Side-chain requirements of a minibinder against an AbiEii toxin

A surface that mixes acidic and nonpolar groups poses an awkward chemical problem, because a binder must cover the hydrocarbon while compensating any polar group that it deprives of water. The site considered here, on a Bacillota nucleotidyl transferase AbiEii toxin of a type IV toxin-antitoxin system, was of this kind. A helix presented glutamate and asparagine among leucine, isoleucine and tyrosine, and a neighbouring loop offered exposed backbone, a leucine and an aspartate.

Target sequence, possibly a single domain of the protein: MFNTLSQIGQSFDEEHILWGVGASIMLNHYGLADKPNDIDILVGIDDIKKVDAILKSVGEKKIYEKTDTYSTEYFYEYVINDFDVDVMAGFKINYCDGIFEYIFDKDSISEMKIINGVQIPLTSLEDWYVIYQLIPNREAKVEIIENYLLLNGIKNPNLLERLLKANLPKRVRENIIKILSNRR

Starting minibinder of 65 residues: NELTRAEWKRVHRFLRERLGFETYDIFVVLARLSRAGRASGRPLTFDDWLALAREFGEEQIAARQ

This is the structural model for those sequences.
């Protein structure tokens, strides 16, 4: 899986693509996921055509089946070396009373991880703390991230503050405020 | 029922150093402890928290089988 990720990363670097890796691979970097099986990638909307061309050249693009969970502008799925690779641009999550729009930009990149000499940009624990609260059946991941941030501190308080400006359920907003208050 | 940051660090150290758990299993246990604290109808002592941590840790290891 990590050899495939570094091959993707080398191609994206050559094309100067703004991208970030999230979900289980990012969690695994912090020791918060045991065995990541999927590659979840966020890209800038302006780069989606280049990304699609690259990934189709090294794998097979799956037929996307619409779900009620997401209103993402570009949600592409691929199989590359037998690994599922999901790519999202304009990432949006539907919740009971609205739609959360995830801002992906260079500030969304929290760390660079070097794999096979390739820099792999990782998204943040803070962003995924909020994202997982909006996805059904992710309560365990939410608690794991929350405890990690409480023990190790918030690395990206500016991202939590930016999330407070977004459209979120009341309970999620309250959780962000609580986490930020414990920092002070 | 909530633990302070200092108390969370003590529970984390107990799981890692005394019981030998790895990072992922520790944070699964800590998440269970948070939920148990919110669900408890009575005050928990720190010894109660350590007893729950051991119980949840043993269950976590057994569940990996």
């Amino acid at each position: 899986m990590f050899n495939t990720l570094s091959q993707i990363g080398q191609s994206f670097d050559e094309e100067h693509i703004l991208w970030g890796v999230g979900a289980s691979i990012m969690l695994n970097h912090y020791g918060l996921a045991d065995k990541p099986n999927d590659i979840d990638i966020l890209v800038g909307i302006d780069d989606i055509k280049k990304v699609d061309a690259i990934l189709k050249s090294v794998g097979e693009k799956k037929i996307y089946e619409k779900t009620d969970t997401y209103s993402t502008e570009y949600f592409y799925e691929y199989v590359i070396n037998d690994f599922d690779v999901d790519v999202m641009a304009g990432f949006k999550i539907n919740y009971c009373d609205g739609i959360f729009e995830y801002i992906f930009d260079k500030d969304s990149i929290s760390e660079m991880k070097i794999i096979n000499g390739v820099q792999i940009p990782l998204t943040s624990l803070e962003d995924w703390y909020v994202i997982y609260q909006l996805i059904p059946n992710r309560e365990a991941k939410v608690e794991i991230i929350e405890n990690y941030l409480l023990l190790n501190g918030i690395k990206n308080p500016n991202l939590l503050e930016r999330l407070l400006k977004a459209n979120l359920p009341k309970r999620v907003r309250e959780n962000i405020i609580k986490i930020l208050s414990n920092r002070r | 029922n909530e633990l302070t940051r200092a108390e969370w660090k003590r529970v984390h150290r107990f799981l890692r150093e005394r019981l030998g758990f790895e990072t992922y299993d520790i944070f699964v246990v800590l998440a269970r402890l948070s939920r148990a604290g919110r669900a408890s109808g009575r005050p928990l002592t720190f010894d109660d928290w350590l007893a729950l941590a051991r119980e949840f840790g043993e269950e976590q290891i057994a569940a990996r089988q």

At the outset, the binder's first helix met target Leu151 through Trp8, Lys9 and His12, while Arg5 hydrogen-bonded to the nearby target backbone. Its second helix touched both the target loop at Gly31 to Asp34 and the target helix at Glu143 to Leu151, and its third reached Asp34. All structures were computed, and all effects on binding were estimated from those models rather than measured. Each variant was made from the running best and compared with it.

1. Phe21Met and Arg35Lys, made together, came out ahead of the starting design in the prediction. Binder position 21, in a loop, had no steady contact with the target before or after. In the second helix, Arg35 had grazed target Ala140 and Glu143, whereas lysine made no lasting contact. Binder Phe27 gained packing against target Ile144, which suggested an indirect adjustment, but neither substitution could be credited alone. Both were carried forward.

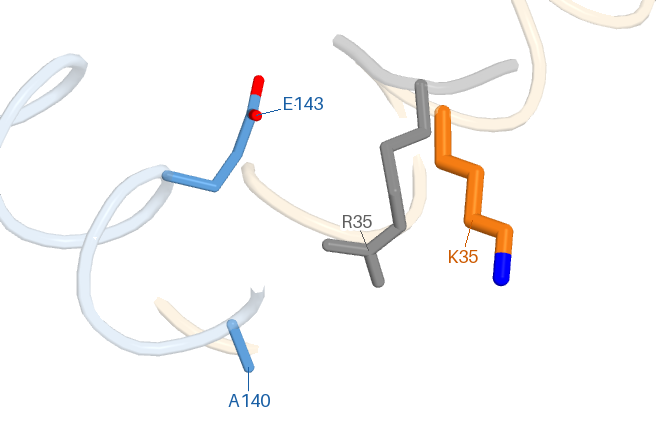
Arg35Lys beside target Ala140 and Glu143, with the old side chain in gray, the new one in orange and target residues in blue. In every panel, a dashed line is a polar contact in that particular model; some don't hold up in repeat predictions, and the text doesn't count them.

2. Tyr24Ile greatly reduced predicted binding and was discarded. This second-helix tyrosine had lain against target Leu32, Ala33 and Asp34, with a hydrogen bond from its backbone to that of Gly31. With isoleucine, the binder could not be placed reliably. A shorter, β-branched side chain probably could not cover the loop as the ring had.

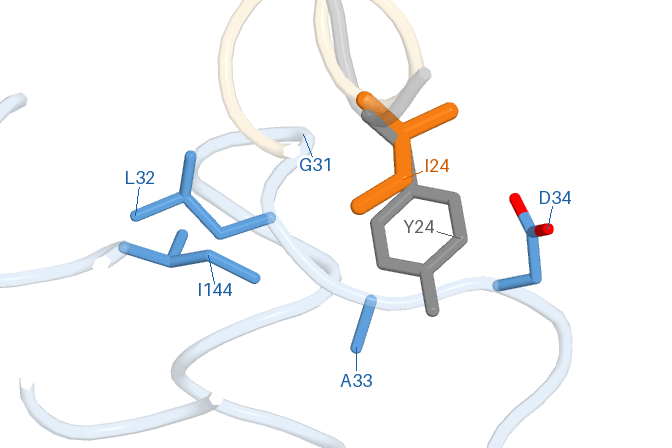
Tyr24Ile with target Gly31, Leu32, Ala33, Asp34 and Ile144.

3. The predicted effect of Arg38Asn was strongly negative. From the binder's second helix, Arg38 had formed a salt bridge with target Glu143, and the variant yielded no dependable complex. Asparagine lacks both the charge and the reach for that pairing, which plausibly explained the loss. Arginine was retained.

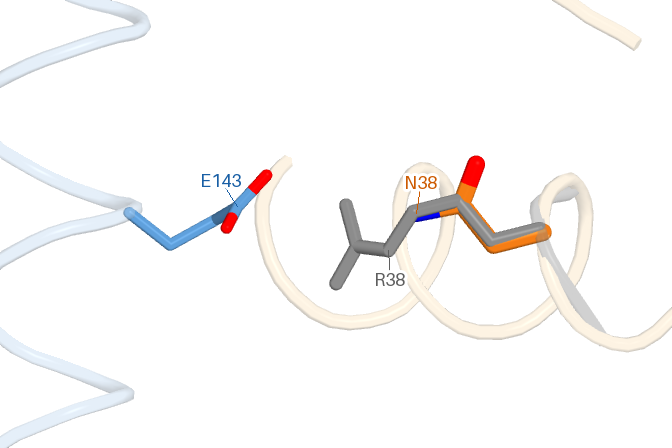
Arg38Asn near target Glu143, with the variant superimposed on the earlier design's pose.

4. A variant combining Tyr24Phe and Phe27Val fell far behind in the prediction and was dropped. Binder Tyr24 had covered the target loop, while Phe27, a turn further along, had packed against target Leu32, Ile144, Asn147, Tyr148 and Leu151. The new binding arrangement was uncertain, and the loss of a hydroxyl at one position could not be separated from the loss of a ring at the other.

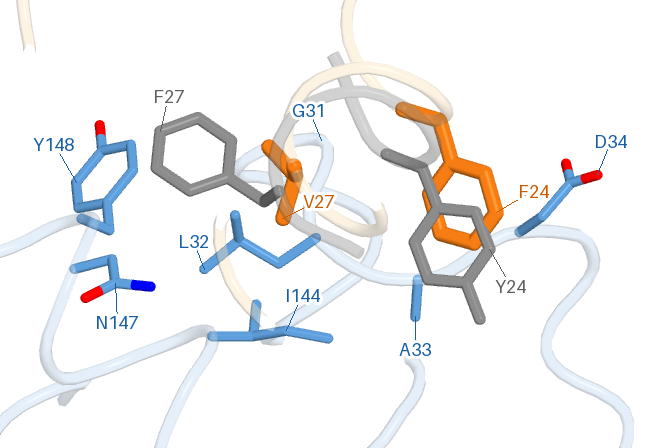
Tyr24Phe and Phe27Val with target Gly31 to Asp34, Ile144, Asn147 and Tyr148.

5. With Phe27Ile alone, predicted binding was sharply reduced, and the running best stood. The binder's phenylalanine had spanned target Leu32 and the adjacent target helix, but the isoleucine variant had no well-defined position on the target. Hydrophobicity by itself therefore seemed insufficient at this junction.

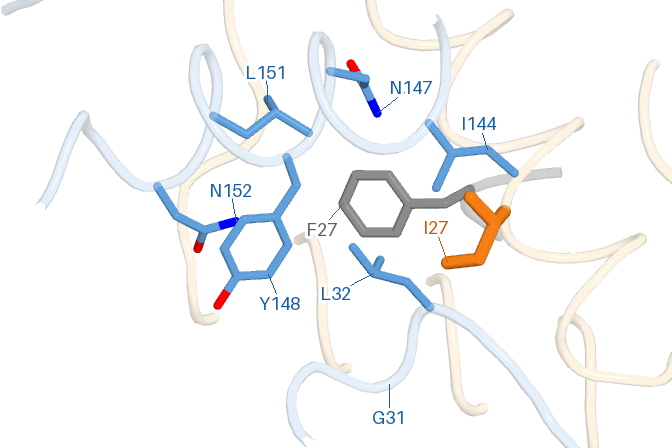
Phe27Ile among target residues including Leu32, Ile144, Asn147, Tyr148 and Leu151.

6. Ser34Ala had a large negative predicted effect and was not kept. This second-helix serine had only brushed target Glu143 and Asn147, yet no reliable complex was obtained with alanine. Such light contacts did not explain the size of the loss, although the hydroxyl may have suited its polar neighbours.

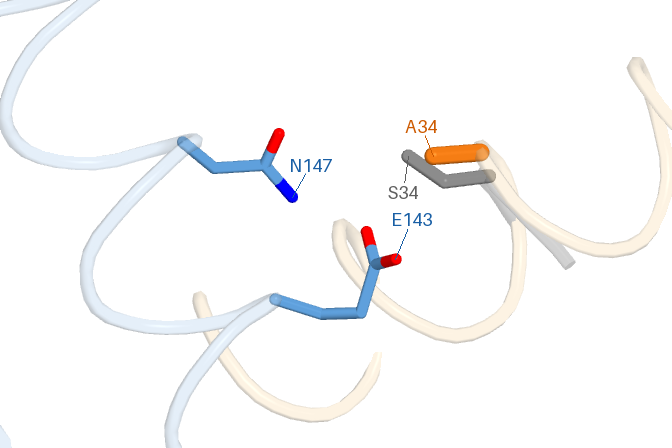
Ser34Ala beside target Glu143 and Asn147.

7. Arg64Glu came out behind in the prediction, so arginine stayed. Arg64, in the binder's third helix, had formed a salt bridge with target Asp34, and glutamate instead put a negative charge close to that carboxylate. Exchanging attraction for repulsion was the likely cost, though it was milder than that of replacing binder Arg38.

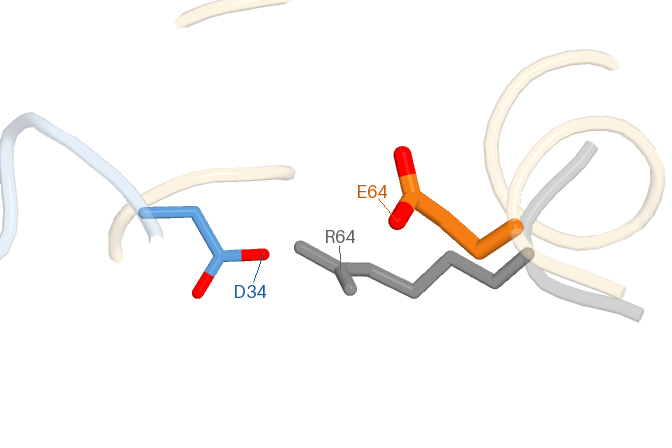
Arg64Glu opposite target Asp34.

8. Predicted binding dropped steeply with Leu30Phe, which was set aside. The leucine, in the binder's second helix, had made only glancing contact with target Asn147 and Leu151, and the variant could not be positioned with confidence. The larger, rigid ring may have crowded the interface or disturbed the binder's own helix packing.

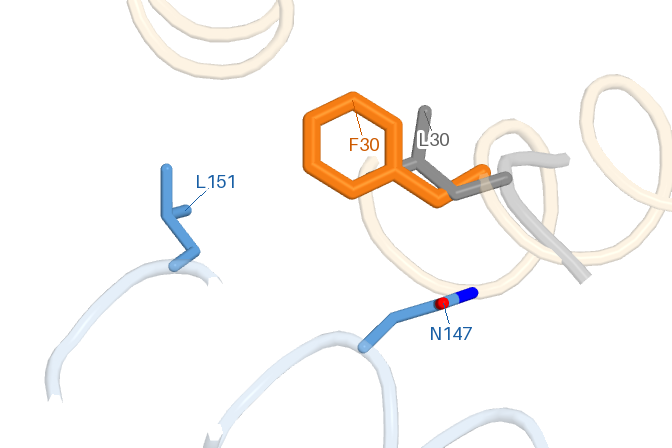
Leu30Phe with target Asn147 and Leu151.

9. Phe27Met left the variant far behind the running best in the prediction. No trustworthy arrangement replaced the ring's packing between target Leu32 and the helix bearing Tyr148 and Leu151. Methionine is unbranched and flexible, so this result pointed to a need for a broad, flat side chain rather than a mere intolerance of branching. Phenylalanine remained.

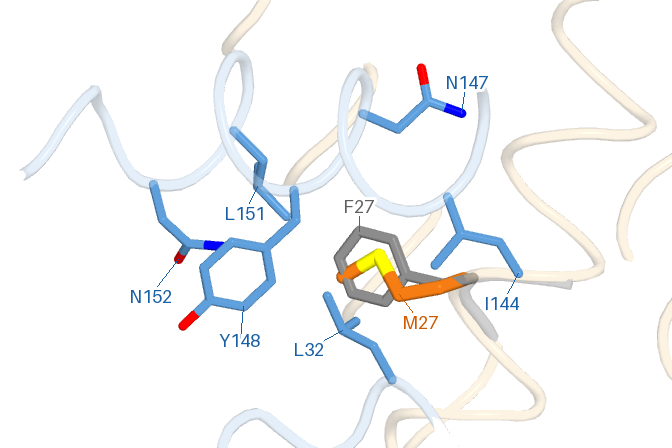
Phe27Met with target Leu32, Ile144, Asn147, Tyr148, Leu151 and Asn152.

10. Trp8Ser improved predicted binding and entered the running best. The tryptophan, in the binder's first helix, had rested on target Leu151, which serine scarcely reached. Meanwhile, packing against target Ile144 passed from binder Phe27 to Ala31. The contacts gave no clear reason for the gain, but removing the bulky indole may have let the helices settle differently.

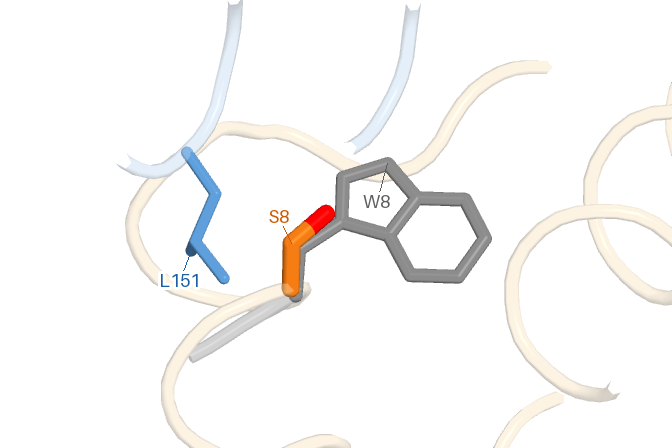
Trp8Ser next to target Leu151.

11. Phe27Ile, repeated in the Ser8 background, again had a strongly negative predicted effect and was rejected. The binder's ring had still contacted target Leu32, Asn147, Tyr148 and Leu151, and without it the modelled complex was unreliable. The preference for phenylalanine thus appeared to hold even without its contact to target Ile144.

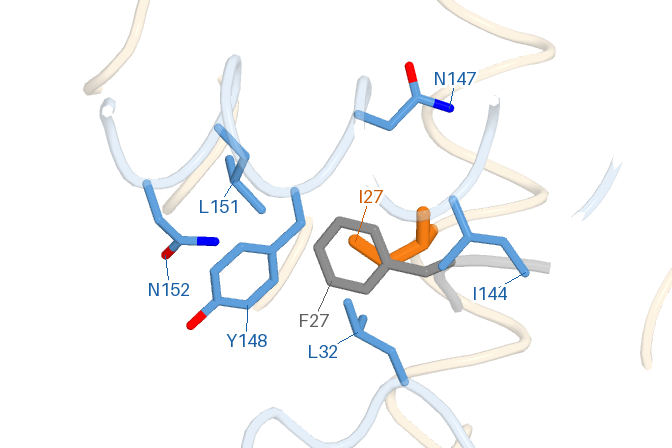
Phe27Ile with target Leu32, Ile144, Asn147, Tyr148, Leu151 and Asn152.

12. Together, Arg5Lys and Leu30Pro greatly reduced predicted binding, and neither was kept. Binder Arg5 had hydrogen-bonded to the backbone of target Leu151, and binder Leu30 had packed against target Asn147. The variant had no convincing placement. Proline lacks an amide hydrogen and could have distorted the second helix, but the lysine may also have contributed.

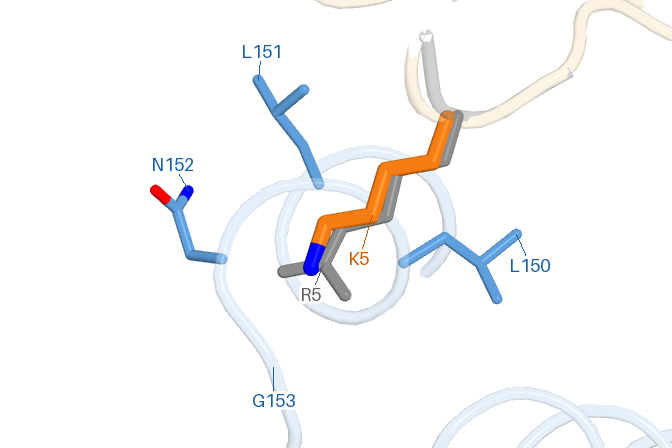
Arg5Lys near target Leu150, Leu151, Asn152 and Gly153, with the variant overlaid on the earlier design's pose.

13. Phe27Glu came out far behind in the prediction, leaving the running best in place. Where the binder's ring had fitted against target Leu32, Asn147, Tyr148 and Leu151, no dependable contacts could be assigned to glutamate. Beyond the loss of the ring, burying a carboxylate in this largely nonpolar patch was probably costly.

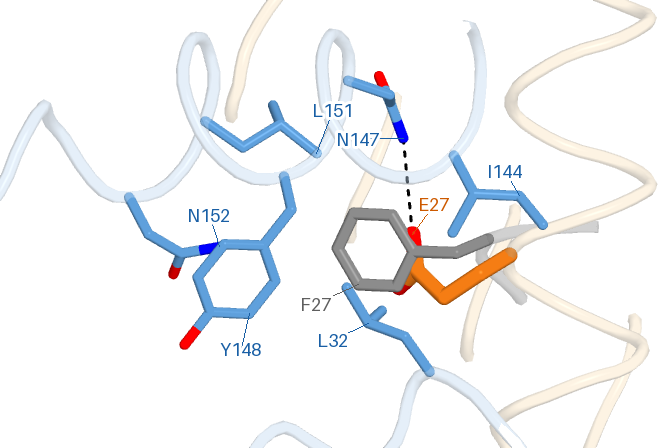
Phe27Glu among target Leu32, Ile144, Asn147, Tyr148, Leu151 and Asn152.

14. The predicted effect of Ser8Arg was strongly positive, and the variant became the running best. Whereas serine had hardly met target Leu151, arginine packed against both Leu150 and Leu151 and hydrogen-bonded to Asn147. The backbone of binder Leu30 also regained a hydrogen bond to that asparagine. Arginine seemed to match the mixed surface better than tryptophan or serine, with an aliphatic stem for the leucines and a polar tip for the amide.

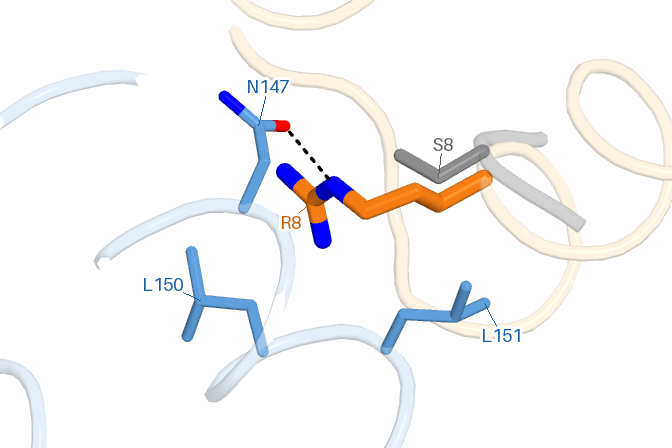
Ser8Arg with target Asn147, Leu150 and Leu151.

15. Leu30Thr reduced predicted binding and was not adopted. Threonine still packed against target Asn147, but the backbone hydrogen bond to it disappeared, and a new bond from binder Arg5 to the backbone of target Asn152 did not compensate. Taken with the phenylalanine and proline variants, this suggested that leucine helped hold the second helix in a favourable local geometry.

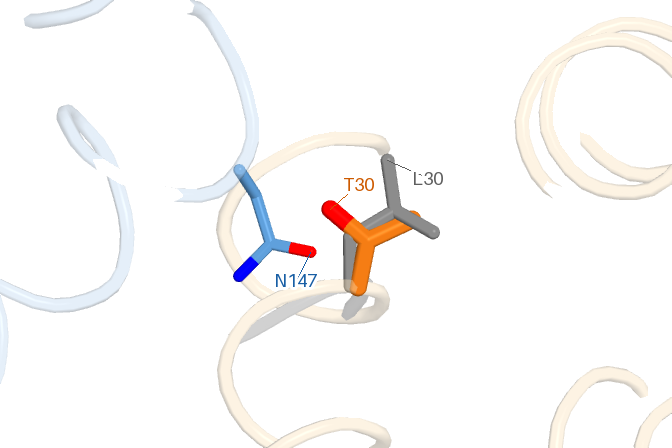
Leu30Thr beside target Asn147.

16. Arg8His combined with Arg38Phe fell far behind in the prediction, so both arginines were retained. Binder His8 kept a hydrogen bond to target Asn147 and lay against Asn147 and Leu151, but no longer against Leu150. Binder Phe38 made no steady contact in place of the salt bridge to target Glu143. Hydrogen bonds from binder Arg5 to target Leu151 and from binder Leu30 to target Asn147 were also lost. Either substitution could have contributed.

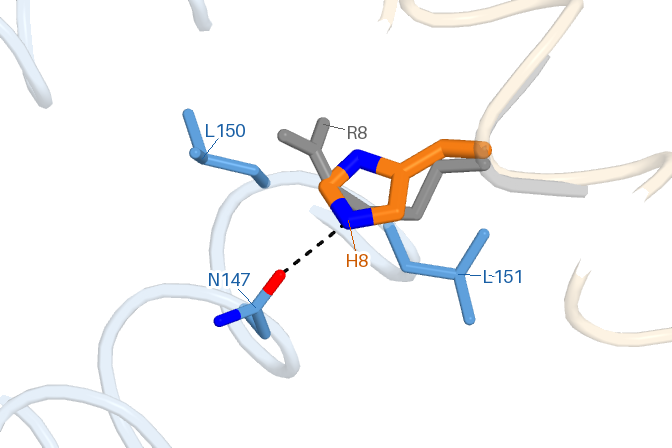
Arg8His with target Asn147, Leu150 and Leu151.

17. With Ser34Asp and Arg38Met, predicted binding was greatly reduced, and the pair was discarded. In the running best, binder Ser34 by now hydrogen-bonded to target Asn147, while Arg38 paired with target Glu143. The variant's bound position was uncertain. Adding an acid and removing a base near that glutamate was presumably unfavourable, although the two effects were not separated.

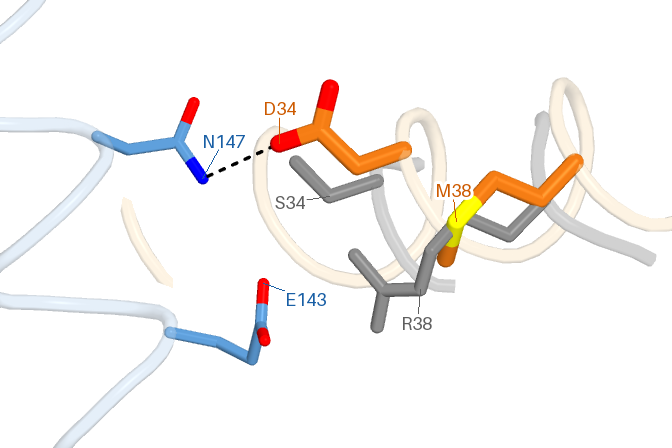
Ser34Asp and Arg38Met with target Glu143 and Asn147.

The best design overall was variant 14, which differed from the start by Trp8Arg (reached through serine), Phe21Met and Arg35Lys. It came out far ahead of the starting design in the prediction, and its interface was modelled with confidence.

Final sequence: NELTRAERKRVHRFLRERLGMETYDIFVVLARLSKAGRASGRPLTFDDWLALAREFGEEQIAARQ

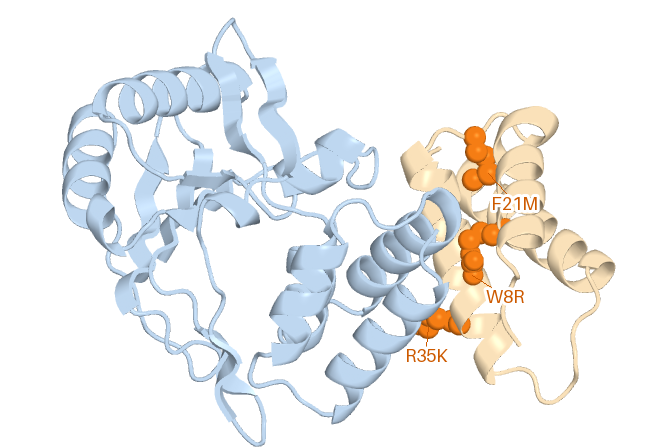
The whole final complex, with the target in pale blue, the binder in pale orange and side chains that differ from the start as orange spheres.

The predictions favoured a binder with an aromatic centre, in which Phe27 spanned target Leu32, Asn147, Tyr148 and Leu151 and Tyr24 covered the target loop. Around target Asn147 they favoured hydrogen-bonding partners: a small serine at binder position 34, the backbone of a leucine at 30, and a long arginine at 8 that also lay across target Leu150 and Leu151. The target's acids were best met by arginines, with binder Arg38 facing Glu143 and Arg64 facing Asp34. On the same computed evidence, the choices to avoid in the binder were nonaromatic side chains at 24 or 27, a ring or β-branch at 30 (and probably proline), removal of the hydroxyl at 34, and loss or reversal of the positive charges facing those acids.